Biochemist: An aspartate sits on a strand of our target, a bacterial tRNA-binding domain-containing protein, with its negative charge facing a nanobody.

The target sequence is: MTYAVEVVFEIDRNGYDEAATLVAGDVGGHEFPNSGKEFIEVVNGDASPINVTIITPGLVDGQAIGDRVVVVPATDRTKIGPFPPEKYNNANGMVQFDLSAITSVTLGVFSY

The starting nanobody is: QVQLVETGGGLVQAGGSLRLSCAASGSTLSILRVGWFRQAPGKEREFVATIFWNVDVTYYADSVKGRFTISRDNGKNMVYLQMHSLKPEDTAIYYCAARLRDSTLGRLDFDYWGQGTQVTVSS

Here is the predicted structure of the unmutated complex.
């Protein structure tokens, strides 16, 4: 099961229609190219909270650091970031994240 | 390098319970998550459950939700699959697998695999 590759949407002076850019959550998780300026917005339309788990590929000083877990409350939305590349990028320059559930979940990846 | 050894398989009657264990050794600090898969004769291997090594996040196949529980004990380098309400269709070889932290593979793609343990559920 592959991570869905997300296009990073650059926010500019003209603003943006957020509802038109969000995509459905994927059971395979999502990944995006990361320069350190990106953030995720996760919209949880379900009646139960969900976890977004952002993978940290490397070891720090020879030890694993905990993966970043963010709870998105029921019927709410959360913006998640930043992602320093040295901590969050895998060998392909991507950040990967998992969703604990996808029912009524939409998301997008944005940069400044 | 990681080595994985499954134990706890056996014969059980429908409706029964069984607990599988997976012992991890080697470079266990490199593990991102551990999963259980199963393969019935003549079928493709299918995902059962996964747990992250360093955070308490689990994920289950729909066919086992509410009946199976994955857990871990990092002090012993162990991952467990507690199975309840077993059905004949749960009969399979069960495999433990580990995904490394630096892998670029998909969410349910795993780097190291155990040799498997047989679970047989009789009617």
């Amino acid at each position: 099961m592959t991570y869905a590759v997300e296009v990073v949407f650059e926010i500019d002076r003209n603003g943006y229609d957020e509802a038109a850019t969000l995509v459905a959550g994927d059971v395979g998780g999502h990944e995006f190219p990361n320069s350190g300026k990106e953030f995720i917005e996760v919209v949880n339309g379900d009646a139960s909270p969900i976890n977004v788990t952002i993978i940290t590929p490397g070891l720090v000083d020879g030890q694993a650091i905990g993966d970043r877990v963010v709870v998105v409350p029921a019927t709410d939305r959360t913006k998640i970031g930043p992602f320093p590349p040295e901590k969050y990028n895998n060998a392909n320059g991507m950040v990967q994240f998992d969703l604990s559930a996808i029912t009524s979940v939409t998301l997008g990846v944005f940069s400044y | 390098q990681v080595q994985l050894v499954e134990t706890g398989g056996g014969l059980v009657q429908a409706g029964g319970s069984l607990r599988l264990s997976c012992a991890a050794s080697g470079s266990t600090l490199s593990i991102l998550r551990v999963g259980w898969f199963r393969q019935a004769p003549g079928k493709e291997r299918e995902f059962v459950a996964t747990i992250f090594w360093n955070v308490d996040v689990t994920y289950y196949a729909d066919s086992v939700k509410g009946r199976f529980t994955i857990s871990r004990d990092n002090g012993k380098n162990m991952v467990y699959l507690q199975m309840h309400s077993l059905k004949p269709e749960d009969t399979a070889i069960y495999y433990c697998a580990a995904r490394l932290r630096d892998s670029t593979l998909g969410r349910l793609d795993f780097d190291y695999w155990g040799q498997g343990t047989q679970v047989t559920v009789s009617s």

How do they meet?

Structural biologist: Every structure and outcome here is computed, not measured. Numbering runs sequentially along each chain, without an antibody scheme. That aspartate is the target's D98, which forms salt bridges with the binder's R33 in CDR1 and R107 in CDR3. The binder's R101 pairs with target D67, while CDR2 lies against target T53 and V69.

Biochemist: With that as our working design, how does a variant carrying G106A and R107W in CDR3 compare?

Structural biologist: It is predicted to bind far more weakly. Binder G106 only grazes the target's N-terminus, but R107 pairs with target D98 and hydrogen-bonds to the backbone of M1, V27 and L99. The variant cannot be placed reliably. Tryptophan probably cannot replace that polar network, though losing glycine's flexibility may also matter.

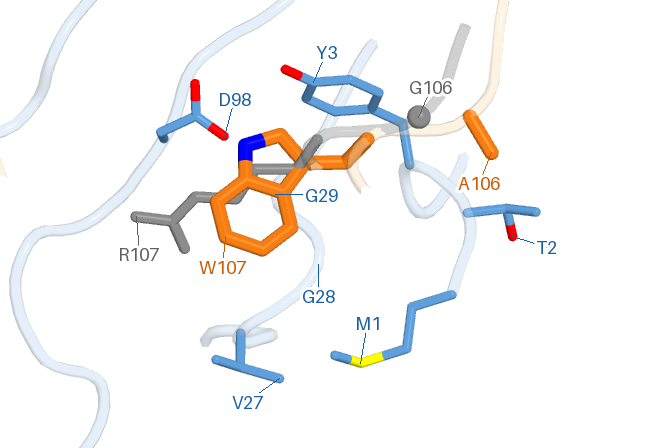
Binder mutations G106A and R107W, with old side chains in gray, new ones in orange, and target residues including M1, Y3, V27 and D98 in blue. Dashes in these pictures mark polar contacts in a single prediction; the text goes by what most predictions agree on, which may be fewer bonds.

Biochemist: Suppose R33T in CDR1 and V57P in CDR2 are present. Is it a poorer binder?

Structural biologist: No, a better one by prediction, and it becomes the working design. T33 gives up arginine's links to target Y3 and D98, while P57 keeps valine's contact with target V69 and adds N51. Binder F52 shifts from target D67 to D98, binder Y59 reaches target V27, and binder R99 hydrogen-bonds to target Y3. Proline may steady CDR2, but neither mutation can be credited alone.

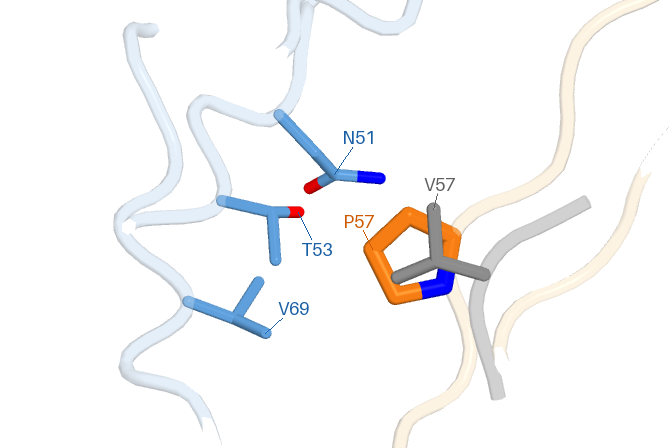
Binder mutation V57P beside target N51, T53 and V69.

Biochemist: Would P57M be preferred over this new working design?

Structural biologist: No, the working design is expected to bind far better. The binder's proline nestles against target N51 and V69, whereas methionine leaves no dependable binding arrangement. A long, flexible side chain may fit poorly where the compact ring sits.

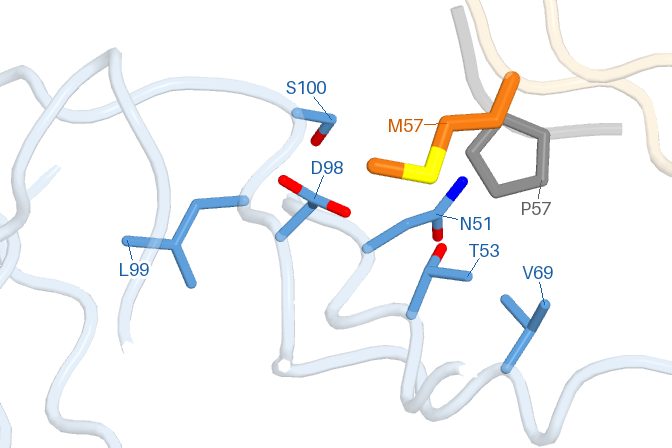
Binder mutation P57M with nearby target residues, including N51, T53 and V69.

Biochemist: How does P57L compare at the same position?

Structural biologist: Its modelled binding is much weaker too. Leucine is hydrophobic, yet no convincing complex replaces the one with proline against target N51 and V69. Since the smaller valine also fits there, size seems to matter more than greasiness.

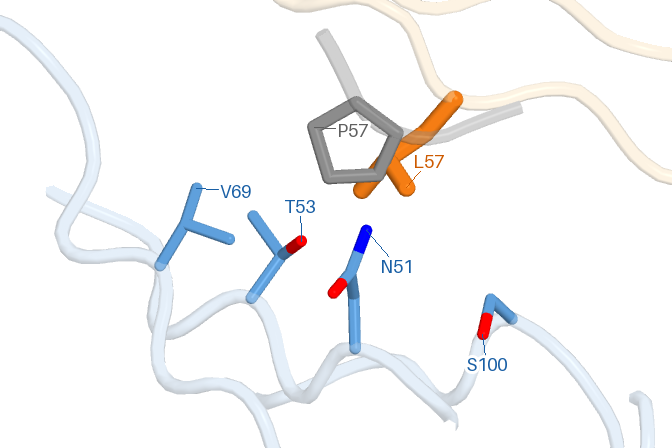
Binder mutation P57L near target N51, T53, V69 and S100.

Biochemist: Suppose the next round brings F52P in CDR2 and L105P in CDR3. Does binding suffer?

Structural biologist: Yes, the predicted loss is large. Binder F52 rests on target T53 and D98, and binder L105 just brushes target Y3. The variant's placement is uncertain. Removing the aromatic ring could be responsible, as could either proline distorting the backbone.

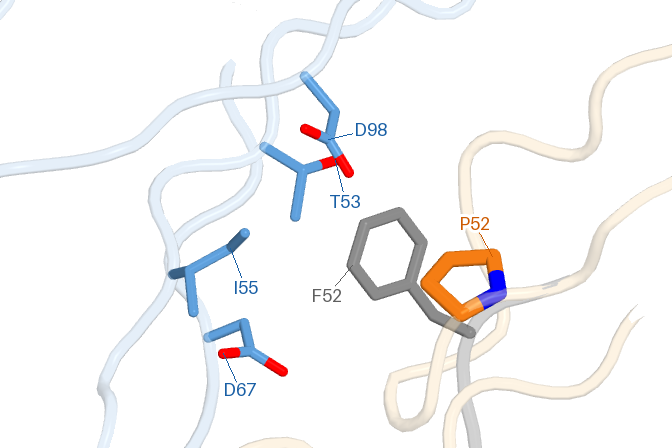
Binder mutation F52P, overlaid on the earlier design's pose, with target T53, I55, D67 and D98.

Biochemist: Would F52L alone be preferred?

Structural biologist: No, the prediction strongly favors the working design. With leucine replacing the ring against target T53 and D98, the nanobody has no well-defined position. This isolates binder position 52, and suggests that a smaller, branched side chain cannot stand in for phenylalanine's flat face.

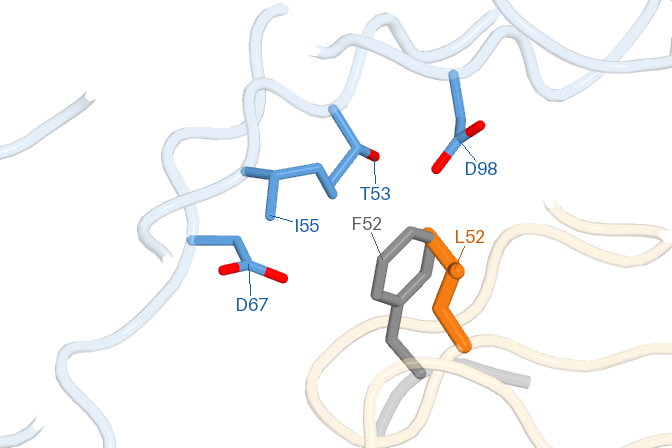
Binder mutation F52L beside target T53, I55, D67 and D98.

Biochemist: Describe how N54D in CDR2 fares together with R107Y.

Structural biologist: Computed binding is far weaker, with no trustworthy geometry. Binder N54 has only a glancing contact with target A64, whereas tyrosine at binder position 107 removes the positive charge facing target D98. The added aspartate might also be unwelcome near an acidic site, and the effects cannot be separated.

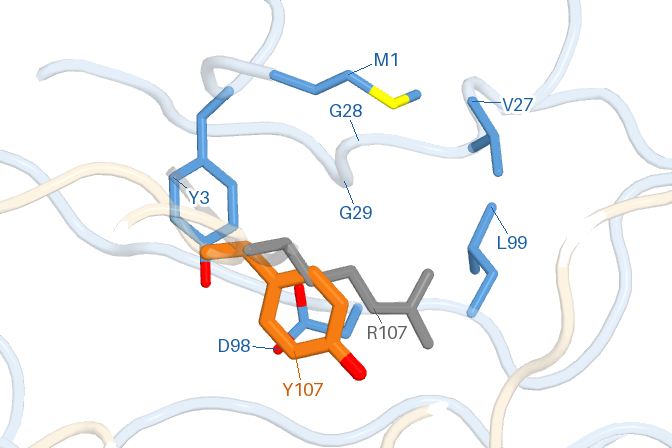
Binder mutation R107Y among target residues including Y3, V27, D98 and L99.

Biochemist: With D102G and L105R in CDR3, would the binder be poorer?

Structural biologist: No, it is predicted to be better, and both mutations join the working design. Binder D102 hardly reaches target P57, but G102 makes a backbone-to-backbone hydrogen bond with it, while binder R101 loses its packing there. Binder R105 only skims target T2 and Y3, much as leucine skims Y3. Glycine may let the loop approach closer, and the more positive charge may suit this acidic surface.

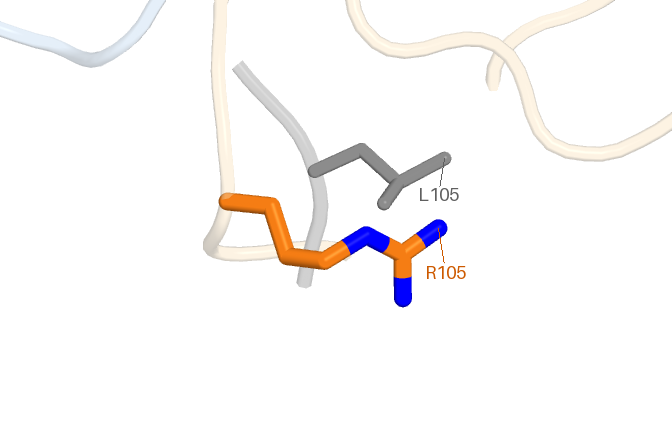
Binder mutation L105R, with no target residue close enough to be drawn.

Biochemist: Would L32N in CDR1 with T104K in CDR3 be preferred over that?

Structural biologist: No, the working design has much better predicted binding. Binder L32 leans on target I55, and binder T104 touches target N90 and makes a backbone hydrogen bond to Q96. The variant finds no clear seat. Asparagine plausibly spoils a hydrophobic contact, and lysine may be too long, but either could dominate.

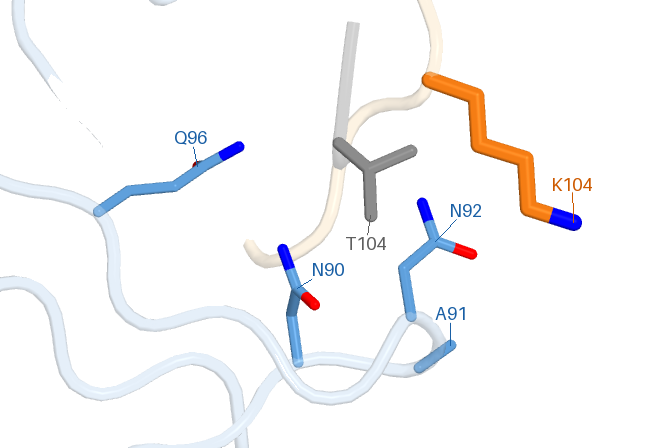
Binder mutation T104K, overlaid on the earlier design's pose, with target N90, A91, N92 and Q96.

Biochemist: How does T104Y with R107F compare?

Structural biologist: It is expected to bind far more weakly, and its contacts are too uncertain to describe. Phenylalanine offers neither arginine's charge for target D98 nor its side-chain donors for the target backbone. Tyrosine also adds bulk where threonine meets target N90, so both mutations are suspects.

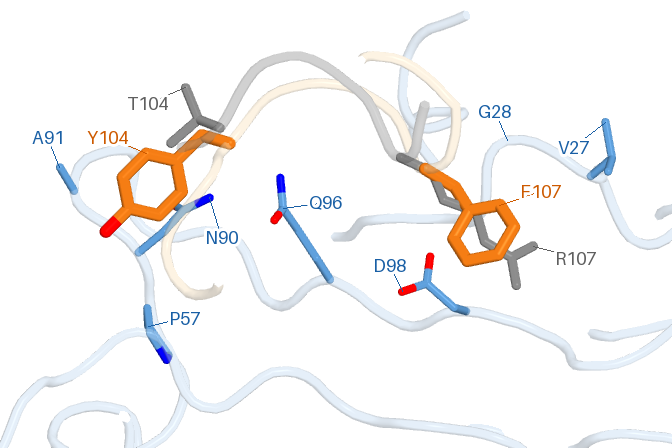
Binder mutations T104Y and R107F with target residues including V27, N90, Q96 and D98.

Biochemist: Suppose we have P57Y and R107K. Is that a poorer binder?

Structural biologist: Yes, far poorer in the prediction, with no settled orientation. Lysine keeps the charge facing target D98 but lacks arginine's broad hydrogen-bonding group. However, tyrosine replaces the proline against target N51 and V69, where other large residues fare badly, so this round cannot tell us whether lysine alone would serve.

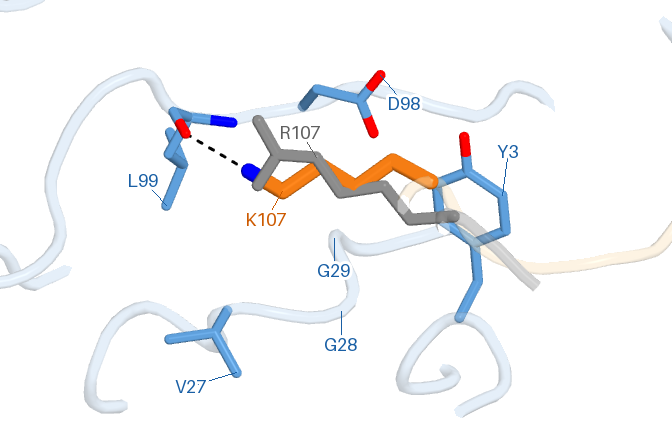
Binder mutation R107K near target residues including Y3, V27, D98 and L99.

Biochemist: Would F52Y with G102M be the better choice for engaging the target?

Structural biologist: No, the working design is modelled to bind much better. Binder Y52 keeps the contact with target T53 and hydrogen-bonds to D98, but binder M102 loses glycine's backbone bond to target P57. Binder R101 regains its packing on that proline, and binder Y59 loses target S100. The lost backbone bond may be the cost, though the new hydroxyl could contribute.

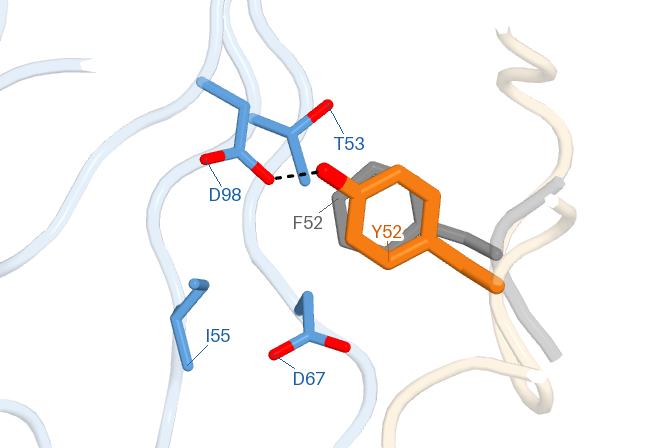
Binder mutation F52Y beside target T53, I55, D67 and D98.

Biochemist: How does Y59I in CDR2 compare?

Structural biologist: Predicted binding is much weaker. The binder's tyrosine lies against target V27 and S100, while isoleucine scarcely meets target L99 and S100. Binder R107 also loses its salt bridge to target D98 and its hydrogen bond to the L99 backbone. Perhaps isoleucine's branching near the backbone disturbs the arginine's position.

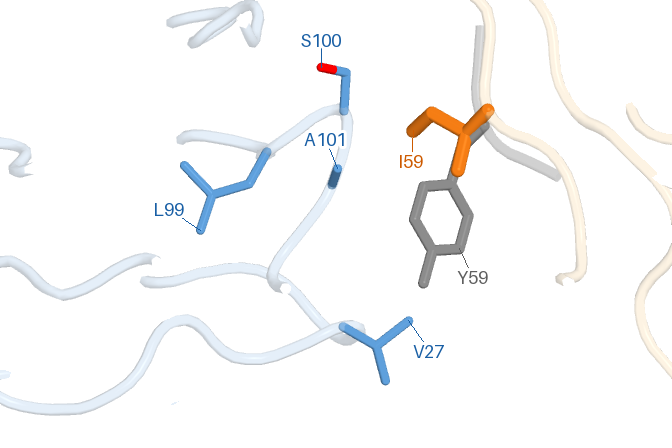
Binder mutation Y59I near target V27, L99, S100 and A101.

Biochemist: Suppose F52W and Y59A come together. Is binding poorer?

Structural biologist: Yes, the computed drop is large. Binder W52 adds target I55 and D67 to phenylalanine's contacts, while binder A59 keeps target S100 but not V27. Binder R99 takes over the salt bridge to target D98 from R107, binder G102 loses its bond to target P57, and binder T104 leaves target N90. The larger ring may displace CDR3, though the mutations are not tested separately.

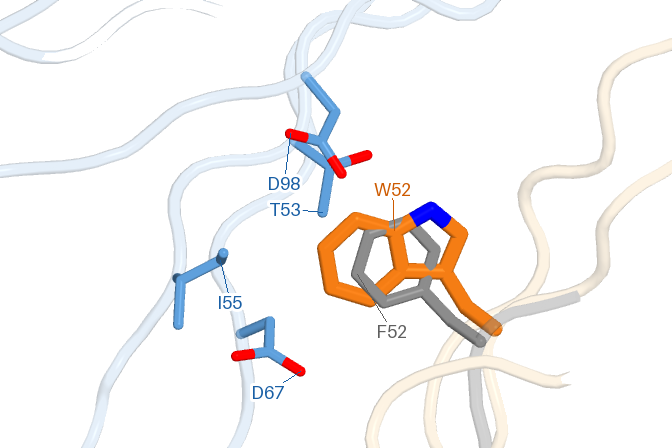
Binder mutation F52W beside target T53, I55, D67 and D98.

Biochemist: Would Y59G be preferred over the working design?

Structural biologist: Yes, it is predicted to bind better and is carried forward. Glycine gives up tyrosine's packing against target V27 and S100. Binder R99 trades contacts with target Y3 and Q96 for a salt bridge to D98, binder R105 gains a backbone-to-backbone bond with target Y3, and binder R101 again meets target P57. Binder V55 loses target D67. Removing the side chain may let CDR3 settle differently, which isoleucine, or alanine alongside F52W, apparently does not achieve as favorably.

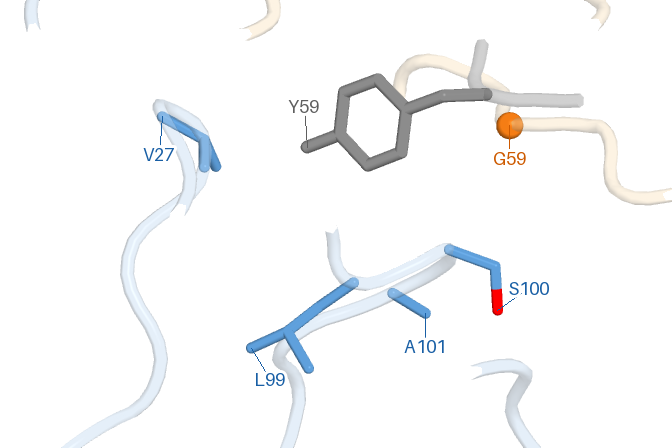
Binder mutation Y59G near target V27, L99, S100 and A101.

Biochemist: How does V55Y in CDR2 compare with that?

Structural biologist: It is expected to bind far more weakly. The binder's valine sits against target V69, and with tyrosine no credible complex emerges. The ring is probably too bulky for that spot.

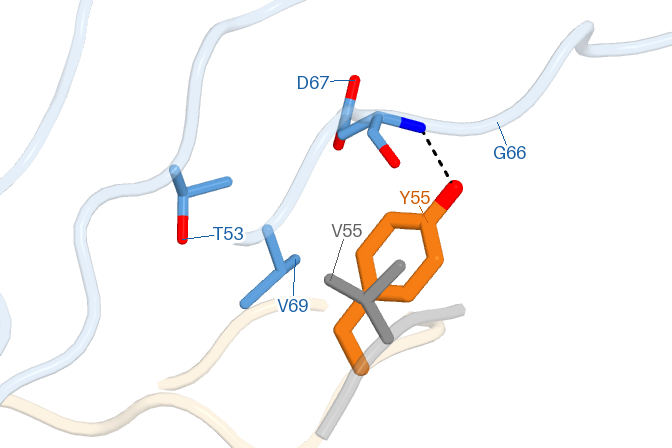
Binder mutation V55Y near target T53, G66, D67 and V69.

Biochemist: Which design comes out best overall?

Structural biologist: The one carrying R33T, V57P, Y59G, D102G and L105R. It is predicted to bind far better than the start, with a confidently modelled interface.

Its sequence is: QVQLVETGGGLVQAGGSLRLSCAASGSTLSILTVGWFRQAPGKEREFVATIFWNVDPTGYADSVKGRFTISRDNGKNMVYLQMHSLKPEDTAIYYCAARLRGSTRGRLDFDYWGQGTQVTVSS

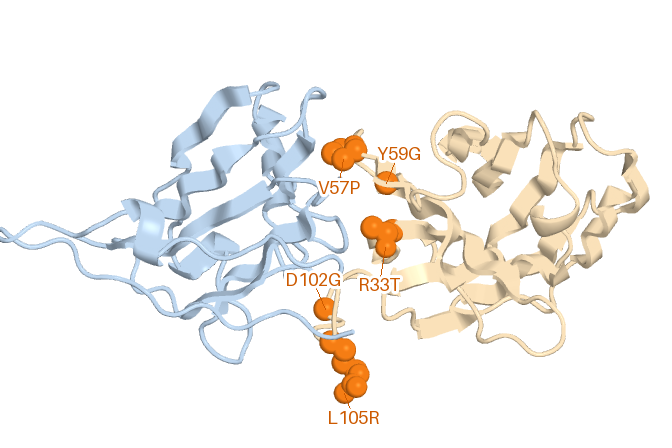
The whole final complex, with the target in pale blue, the binder in pale orange, and side chains that differ from the start as orange spheres.

Biochemist: So what does this target want from a binder?

Structural biologist: The predictions favor an arginine-rich CDR3 that engages both acidic side chains and exposed backbone. Binder R99 pairs with target D98, and binder R101 with target D67, while binder R107 lies against D98 and hydrogen-bonds to the target backbone at V27, G28 and L99. Binder T104 and R105 add backbone bonds to target Q96 and Y3, respectively.

Around that, they favor closely fitted nonpolar side chains: binder L32 on target I55, binder F52 over target T53 and D98, and the compact binder V55 and P57 against target V69. Glycine is favored at binder position 59 and, together with R105, at 102.

They argue against larger residues at binder positions 55 and 57, leucine at 52 and isoleucine at 59. Every other replacement tried for F52, and every one for R107, also fares badly, though always alongside another mutation, so that evidence is less direct.